The target is the Halobacteriales protein annotated as polyketide cyclase / dehydrase and lipid transport.

Target sequence: MRTVEVSRFVAAPPAAVGNAVTAESLVAFEGTFSVRDVEEREGEWLVAASARGLDASFRVTETDAGWRVEQAGGAGPFETLTTEVSWRAENEGARVTATSTVSLGLPIAAVTDRIAAWKRRGELERFLDALADAV

Starting binder sequence: DKDIEILAFLLEDFDPDTDKELYDDIIKVIQYFIDKIEKSPKLMKKYRKELKILIAMRKKLIEKNQ

In silico complex, binder last:
Amino acid sequence: MRTVEVSRFVAAPPAAVGNAVTAESLVAFEGTFSVRDVEEREGEWLVAASARGLDASFRVTETDAGWRVEQAGGAGPFETLTTEVSWRAENEGARVTATSTVSLGLPIAAVTDRIAAWKRRGELERFLDALADAV
Amino acid sequence: DKDIEILAFLLEDFDPDTDKELYDDIIKVIQYFIDKIEKSPKLMKKYRKELKILIAMRKKLIEKNQ
């Protein structure tokens, strides 16, 4: 199991960041999965997505500091995937932080989880870049 | 079963120029899965696309590791 964290300054107030971060954008902005459907139910959103023949479902919930995204159990390429996105005011904009914990459940986990962590870092960087462009 | 699909998914857009420390380890993992697929005609037919991805990435990593 590996944890990756990235952060970026975004030249927009925290309220604008909050408007741009949605259950759909949390998945779509990473640039890996295309969102097919978003269903809201009792305190959470279920996001159905696909990439290059792989299907995944993500459970998205609001937190005090932002959002939490989890791959739904058995519904995607990871054994576990949890991402938390938060932001706070910084200067005249916002500091946005994304943290992801990942496990593949594959053989040679010391290496395969590092590959996953590398991929997650790139996906979180793309998310932050897309968020910065959307505000 | 899904192990092969998951690894090919992860490696399809892996940038080998980004993390040279992982090259030898990634090559070993790739070779492990190539060997697994090639030992089974059933897996060869089922995972032909994934096998091509694995072989292509292995070649790239070996070339850049030199």
């Amino acid at each position: 199991m590996r944890t990756v964290e990235v952060s970026r300054f975004v030249a927009a107030p925290p309220a604008a960041v909050g408007n741009a971060v949605t259950a759909e954008s949390l998945v779509a902005f990473e640039g890996t999965f295309s969102v097919r459907d978003v269903e809201e139910r009792e305190g959470e959103w279920l996001v159905a997505a696909s990439a290059r023949g792989l299907d995944a479902s993500f459970r998205v919930t609001e937190t005090d500091a932002g959002w939490r995204v989890e791959q739904a159990g058995g519904a995607g390429p990871f054994e576990t995937l949890t991402t938390e996105v938060s932001w706070r005011a910084e200067n005249e904009g916002a500091r946005v932080t994304a943290t992801s914990t990942v496990s593949l459940g594959l053989p040679i986990a010391a290496v395969t989880d590092r590959i996953a962590a590398w991929k997650r870092r790139g996906e979180l960087e793309r998310f932050l870049d897309a968020l910065a462009d959307a505000v | 079963d899904k192990d092969i699909e998951i690894l090919a998914f992860l490696l399809e857009d892996f940038d080998p120029d980004t993390d040279k420390e992982l090259y030898d380890d990634i090559i070993k993992v790739i070779q492990y899965f190539i060997d697994k697929i090639e030992k089974s005609p059933k897996l060869m037919k089922k995972y032909r696309k994934e096998l091509k991805i694995l072989i292509a990435m292995r070649k790239k990593l070996i070339e850049k590791n030199q």

All structures and effects on binding described here are computed predictions, not measurements.

## Round 1: L7Y + F9Y

With L7Y + F9Y, the binder is less likely to bind, by the model, so the starting design stays. In its first helix, L7 only grazes target L106 and I115, while F9 nestles among target T32, F33, L54, P77 and K119. A tyrosine hydroxyl may be hard to bury in that largely nonpolar site, but the mutant cannot be placed reliably enough to tell.

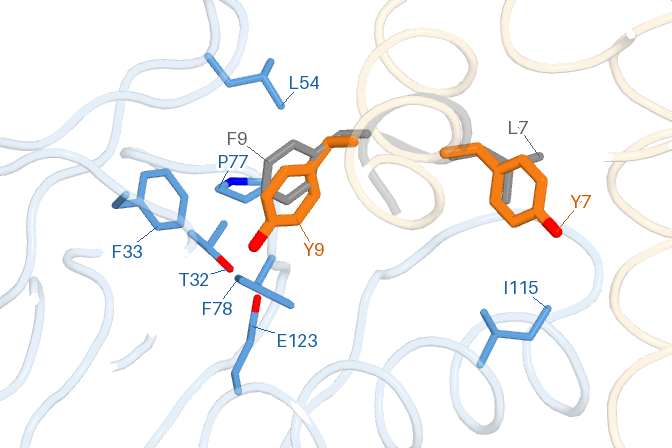
F9Y and L7Y near target T32, F33, L54, P77 and I115, with old side chains gray, new ones orange and target residues blue. In every panel, a dashed line is a polar contact in that particular model; the text counts only contacts that most of the models share.

## Round 2: F9L + E12H

F9L + E12H is predicted to be neutral and is not kept. The smaller leucine still touches target L54 and P77 but no longer reaches T32, F33 or K119. Histidine replaces the salt bridge between binder E12 and target R52 with a hydrogen bond. Gains elsewhere, including a hydrogen bond from binder K2 to the backbone of target G76, may offset the losses.

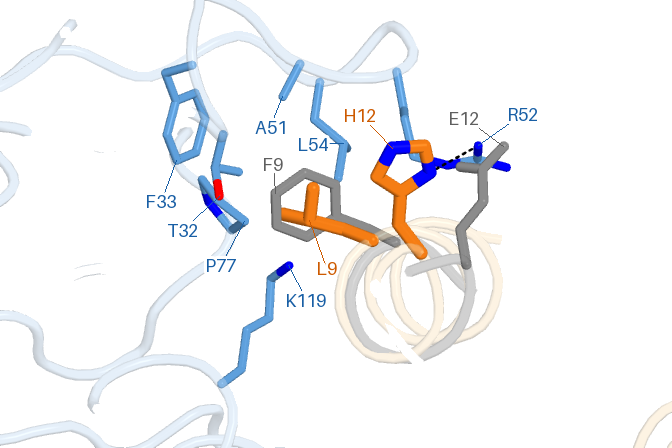
F9L and E12H beside target T32, F33, R52, L54, P77 and K119.

## Round 3: F9L + F14H

F9L + F14H comes out behind in the prediction and is dropped. Leucine again gives up target T32, F33 and K119. In the loop after the first helix, histidine lies against target W118 as phenylalanine did. Its more polar ring may suit tryptophan less well, or the cost of F9L may simply go uncompensated this time.

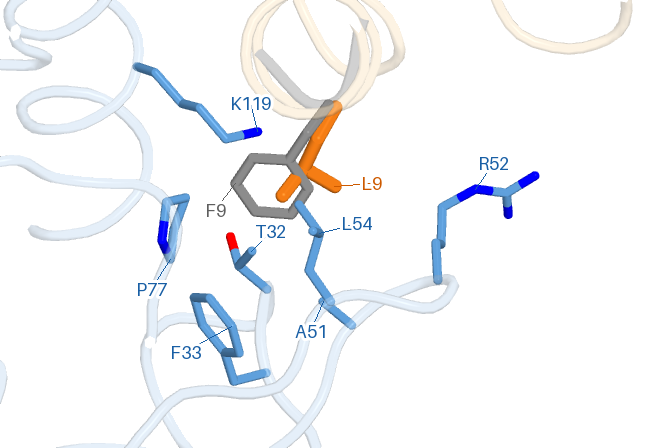
F9L among target T32, F33, R52, L54, P77 and K119.

## Round 4: L7I + F14V

The prediction comes out about level for L7I + F14V, and the starting design stands. Binder position 7 remains at the fringe of the interface, and valine at 14 preserves the contact with target W118. This suggests that a small nonpolar side chain can stand in for the aromatic ring there.

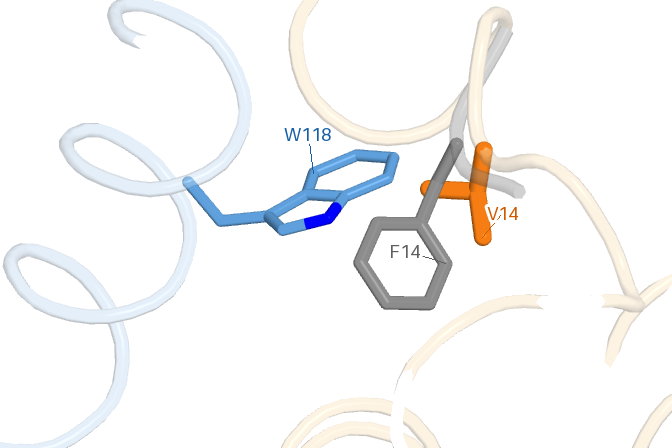
F14V next to target W118.

## Round 5: D3R + L11M

D3R + L11M is predicted to be deleterious and is set aside. Both positions, in the binder's first helix, keep their partners: target L106 for residue 3 and I115 for residue 11. Binder I6 loses target L106, while binder L10 gains I115. These modest shifts do not clearly explain the result.

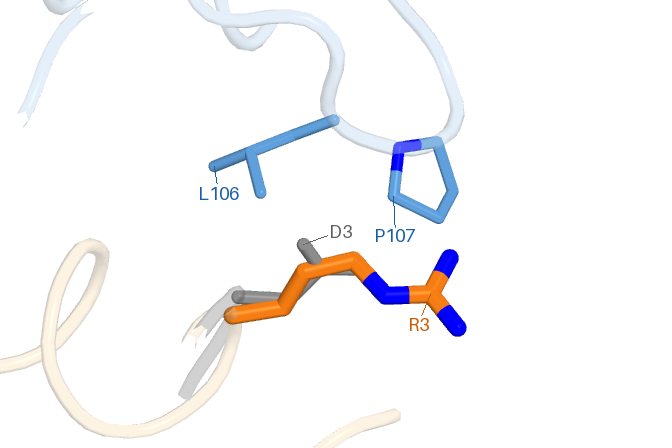
D3R beside target L106 and P107.

## Round 6: E12W + D15F

The E12W + D15F variant is predicted to bind more weakly and is not adopted. Tryptophan still leans on target R52 but cannot form glutamate's salt bridge. In the binder's loop, D15 touched target W118, whereas phenylalanine finds no stable partner. The added aromatic surface apparently does not repay what the acids provided.

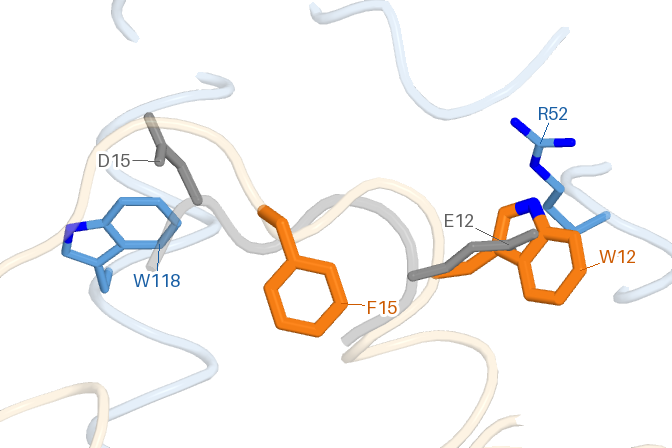
E12W and D15F with target R52 and W118.

## Round 7: L7F + L22I

L7F + L22I comes out far ahead in the prediction and becomes the best design so far. In the binder's second helix, residue 22 shifts from target R114 to I115 and W118, good nonpolar partners for isoleucine. F7 has no lasting target contact, though it could act through the binder's own packing, so neither mutation can take sole credit.

Other binder residues settle differently: F9 reaches target F78, L10 trades target K119 for I115, and D13 meets target W118, while L11 and D15 lose their contacts. The gain may reflect a better fit across the whole face.

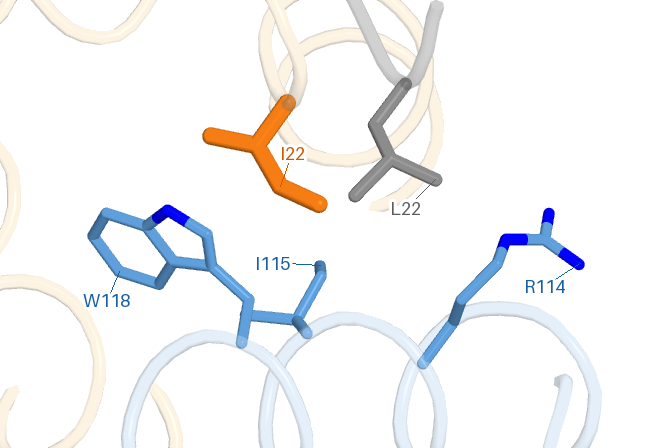
L22I near target R114, I115 and W118.

## Round 8: I6K + Y32E

By the model, I6K + Y32E is far less likely to bind, and it is discarded. Binder I6 had rested on target P77 and L106, and binder Y32, in the second helix, on target P107 and I108. The mutant has no dependable bound structure. A plausible cause is that these nonpolar loop residues offer a charged group nothing in return for shedding its water.

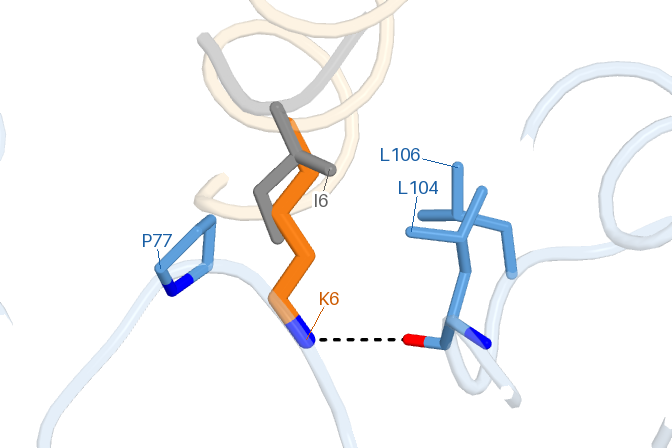
I6K beside target P77, L104 and L106.

## Round 9: E5Y + D13K

E5Y + D13K is predicted to be strongly deleterious, so neither mutation is kept. D13, at the end of the binder's first helix, touches target W118 and forms salt bridges with K119 and R126, despite the nearby negative charge of target E123. Lysine loses these contacts, probably repelled by the basic pair. Binder Y5 gains target L54 and a hydrogen bond to the R52 backbone, but binder F9 loses part of its site.

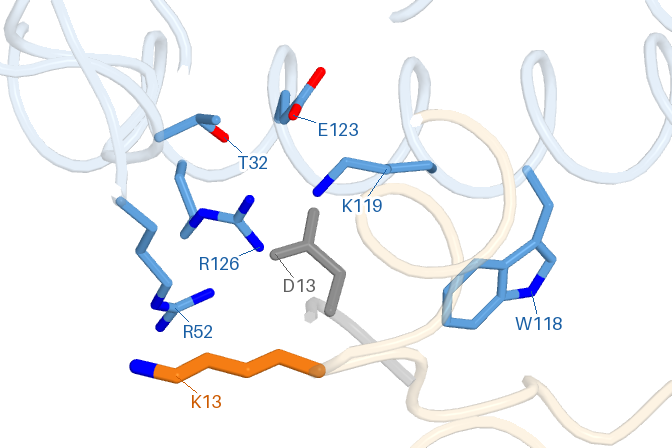
D13K with target W118, K119, E123 and R126.

## Round 10: D13L + D25L

D13L + D25L falls far behind in the prediction and is dropped. Like D13, binder D25 anchors a charge: from the second helix it pairs with target R114 while lying against V111 and I115. Leucine can form neither aspartate's salt bridges. That is the likely cost, although the mutant's placement is too uncertain to inspect.

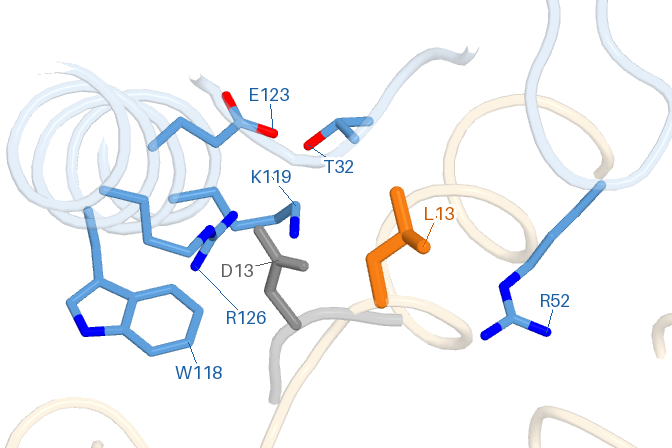
D13L near target W118, K119, E123 and R126.

## Round 11: K2H + D25V

Much weaker binding is predicted for K2H + D25V, which is not retained. Binder K2 only brushed target G76, so histidine gives up little there. Valine at 25 keeps target V111 but loses I115 and the salt bridge to R114, making it the likelier cause. Binder D13 and E21 also slip away from target W118.

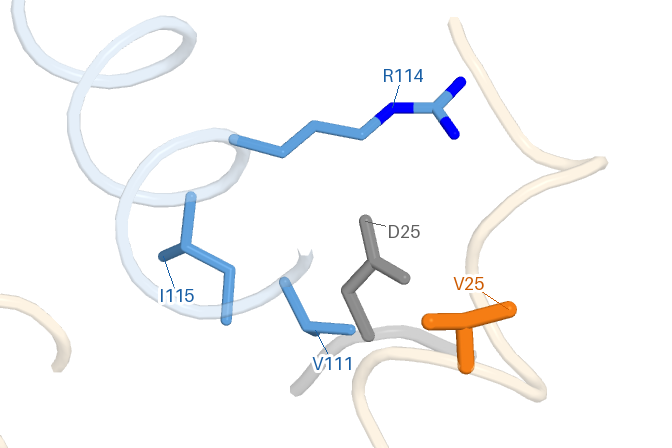
D25V beside target V111, R114 and I115.

## Round 12: D13E + E21V

D13E + E21V is much less likely to bind, by the model, and is set aside. Glutamate at 13 keeps the salt bridge to target K119 but loses R126 and W118. Valine at 21, in the second helix, also loses target W118, and binder I22 comes off target I115. Side-chain length may matter at 13 as well as charge, though E21V could account for much of the drop.

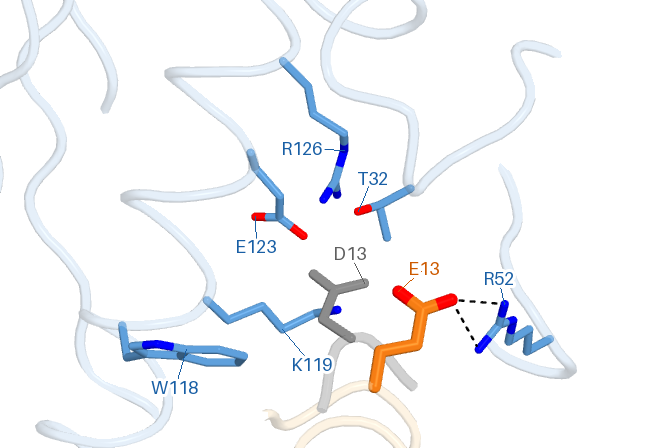
D13E among target W118, K119, E123 and R126.

## Round 13: E21K + K28E

The charge swap E21K + K28E comes out far behind in the prediction and is discarded. Binder K28 touched target V111 and sat close to the like charge of R114, so an acid might seem attractive. Yet E28 makes no steady contact, and K21 loses target W118. Binder D13 also fits less closely against target W118 and K119, suggesting that the disturbance spreads beyond the second helix.

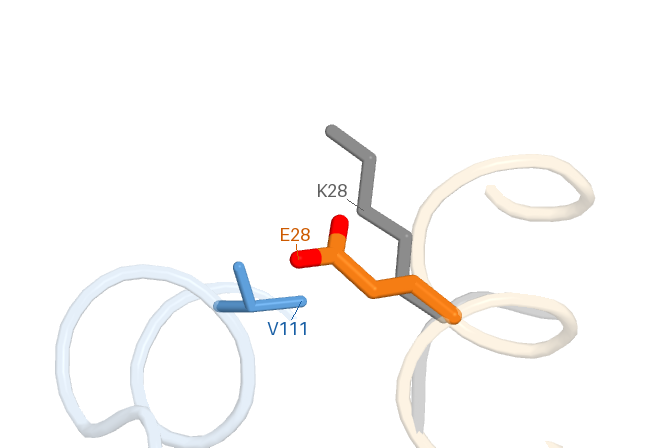
K28E next to target V111.

## Round 14: D25I + V29I

D25I + V29I is predicted to bind far more weakly, leaving the best design so far unchanged. Like valine before it, isoleucine at 25 holds target V111 but loses I115 and the R114 salt bridge. The larger residue at 29 keeps target I108 and V111 but loses T112 and I115. The recurring losses point to a need for D25, although it has always changed alongside another residue.

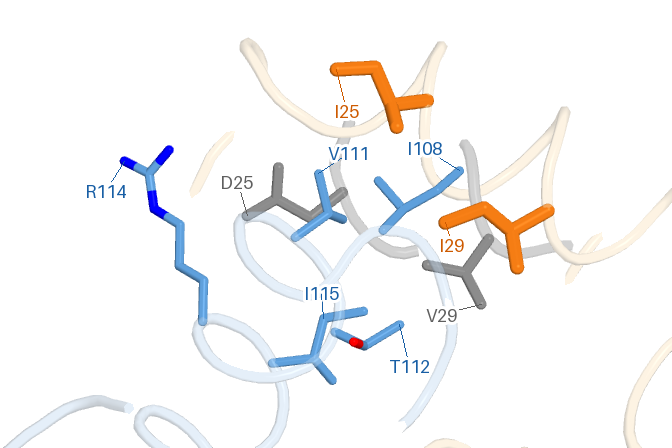
V29I and D25I with target I108, V111, T112, R114 and I115.

## Round 15: K28I + K49E

K28I + K49E is predicted to be beneficial, and both mutations join the best design so far. Isoleucine at 28 preserves the contact with target V111, which glutamate had lost, and removes a positive charge near target R114. Nonpolar contact without repulsion is a reasonable explanation. Position 49, in the binder's third helix, has no steady target contact before or after, but an indirect contribution remains possible.

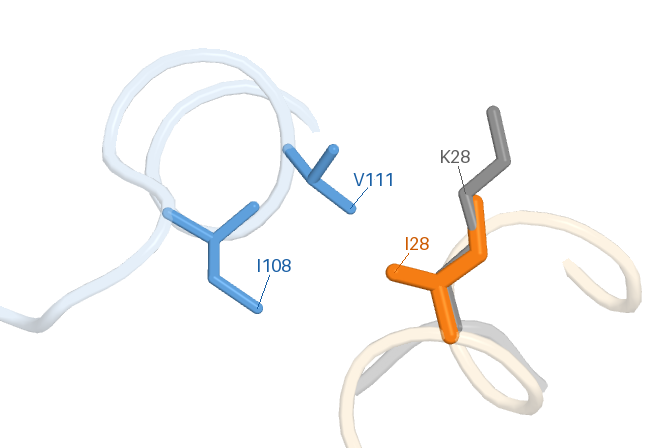
K28I near target I108 and V111.

## Round 16: A8M + E12D

With A8M + E12D, the binder is predicted to bind more tightly, and both mutations are carried forward. The shorter aspartate keeps the salt bridge to target R52, and methionine lightly touches the same arginine, which alanine did not. Binder F9 also gains target A51. The first helix may sit more snugly, but the two mutations' contributions cannot be separated.

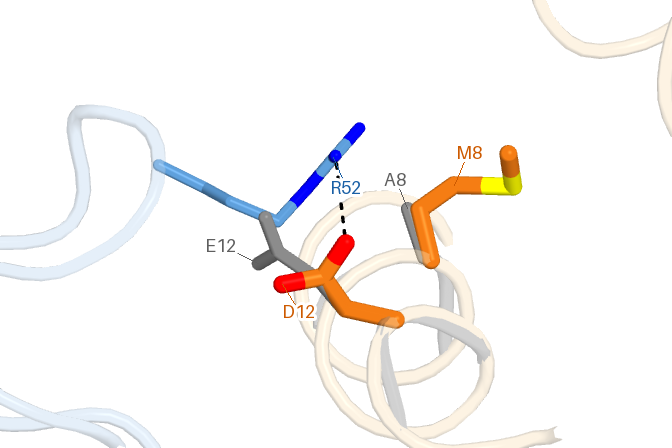
E12D and A8M beside target R52.

## Round 17: E5D + V29A

E5D + V29A is about as likely to bind as the best design so far, by the model, and is not kept. Either acid at binder position 5 only skims target L54. Alanine at 29 reduces valine's firm contacts with target V111, T112 and I115 to light ones, perhaps offset by binder D25 settling against target R114.

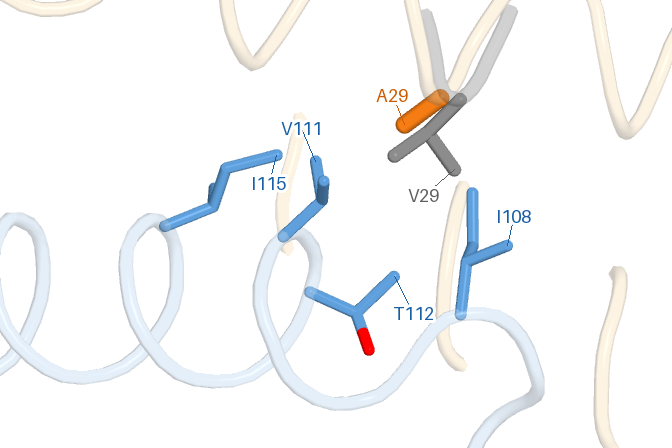
V29A facing target I108, V111, T112 and I115.

## Round 18: I22M + V29F

I22M + V29F is predicted to be strongly deleterious and is dropped. Methionine retains target I115 and W118. Phenylalanine at 29 leaves target V111 and extends to L106 and P107, while binder E21 loses target W118. The bulky ring may shift the second helix, or flexible methionine may hold it less firmly; reaching new residues does not guarantee a better fit.

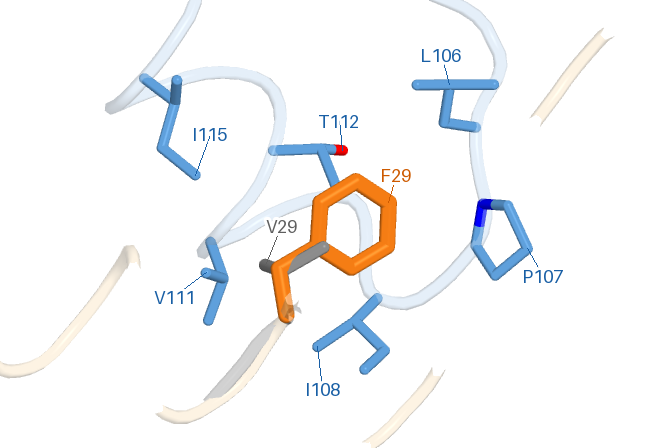
V29F among target L106, P107, V111, T112 and I115.

## Round 19: K2R + E5D

K2R + E5D comes out about even in the prediction and is not adopted. Binder position 5 again just grazes target L54. Arginine at 2 forms hydrogen bonds to the backbone of target A75 and G76, where lysine had no stable contact. Such bonds near a chain end may add little because water competes for them.

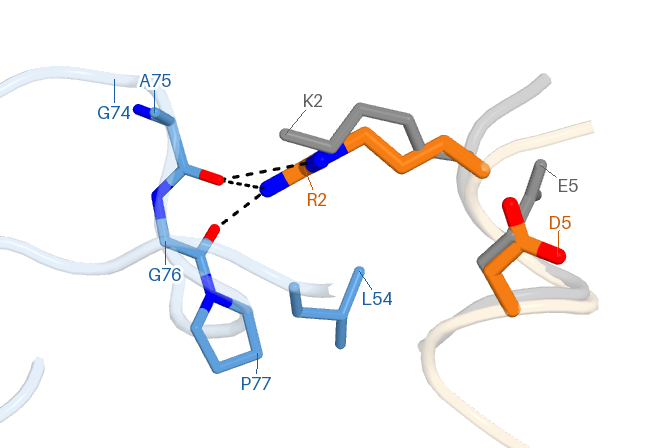
K2R and E5D near target L54, A75 and G76.

## What this target wants from a binder

The best design overall comes from round 16. It carries L7F + A8M + E12D + L22I + K28I + K49E and comes out far ahead of the start in the prediction, with a confidently modelled interface.

Final binder sequence: DKDIEIFMFLLDDFDPDTDKEIYDDIIIVIQYFIDKIEKSPKLMKKYREELKILIAMRKKLIEKNQ

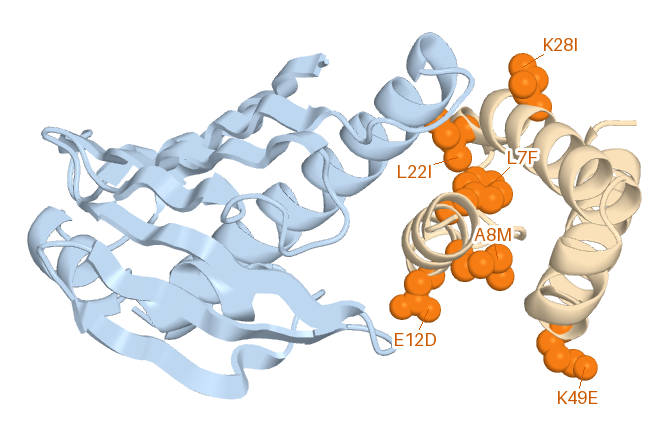
The final complex, with the target pale blue, the binder pale orange and side chains that differ from the start as orange spheres.

The predictions favor a nonpolar face spread over two binder helices. On the first, I6 covers target P77 and L106, F9 fills the site around target F33, L54, P77 and F78, and L10 meets target L104, I115 and A116. On the second, aliphatic side chains at 22, 26, 28 and 29 cover the target helix from V111 to W118, and Y32 lies on target P107 and I108. Binder F14, D19 and E21 gather around target W118, with E21 supplying a hydrogen bond.

Along this face, the predictions favor short acids opposite the target's positive charges: binder D12 for R52, D13 for K119 and R126, and D25 for R114. Isoleucine appears to suit binder position 28 better than either charge, while 2 and 5 seem to matter little.

Because mutations came in pairs, what to avoid at any single position is an inference. The predictions disfavor replacing binder D13, E21 or D25, putting charges at 6 and 32, and enlarging residue 29, where a smaller side chain appears to be tolerated.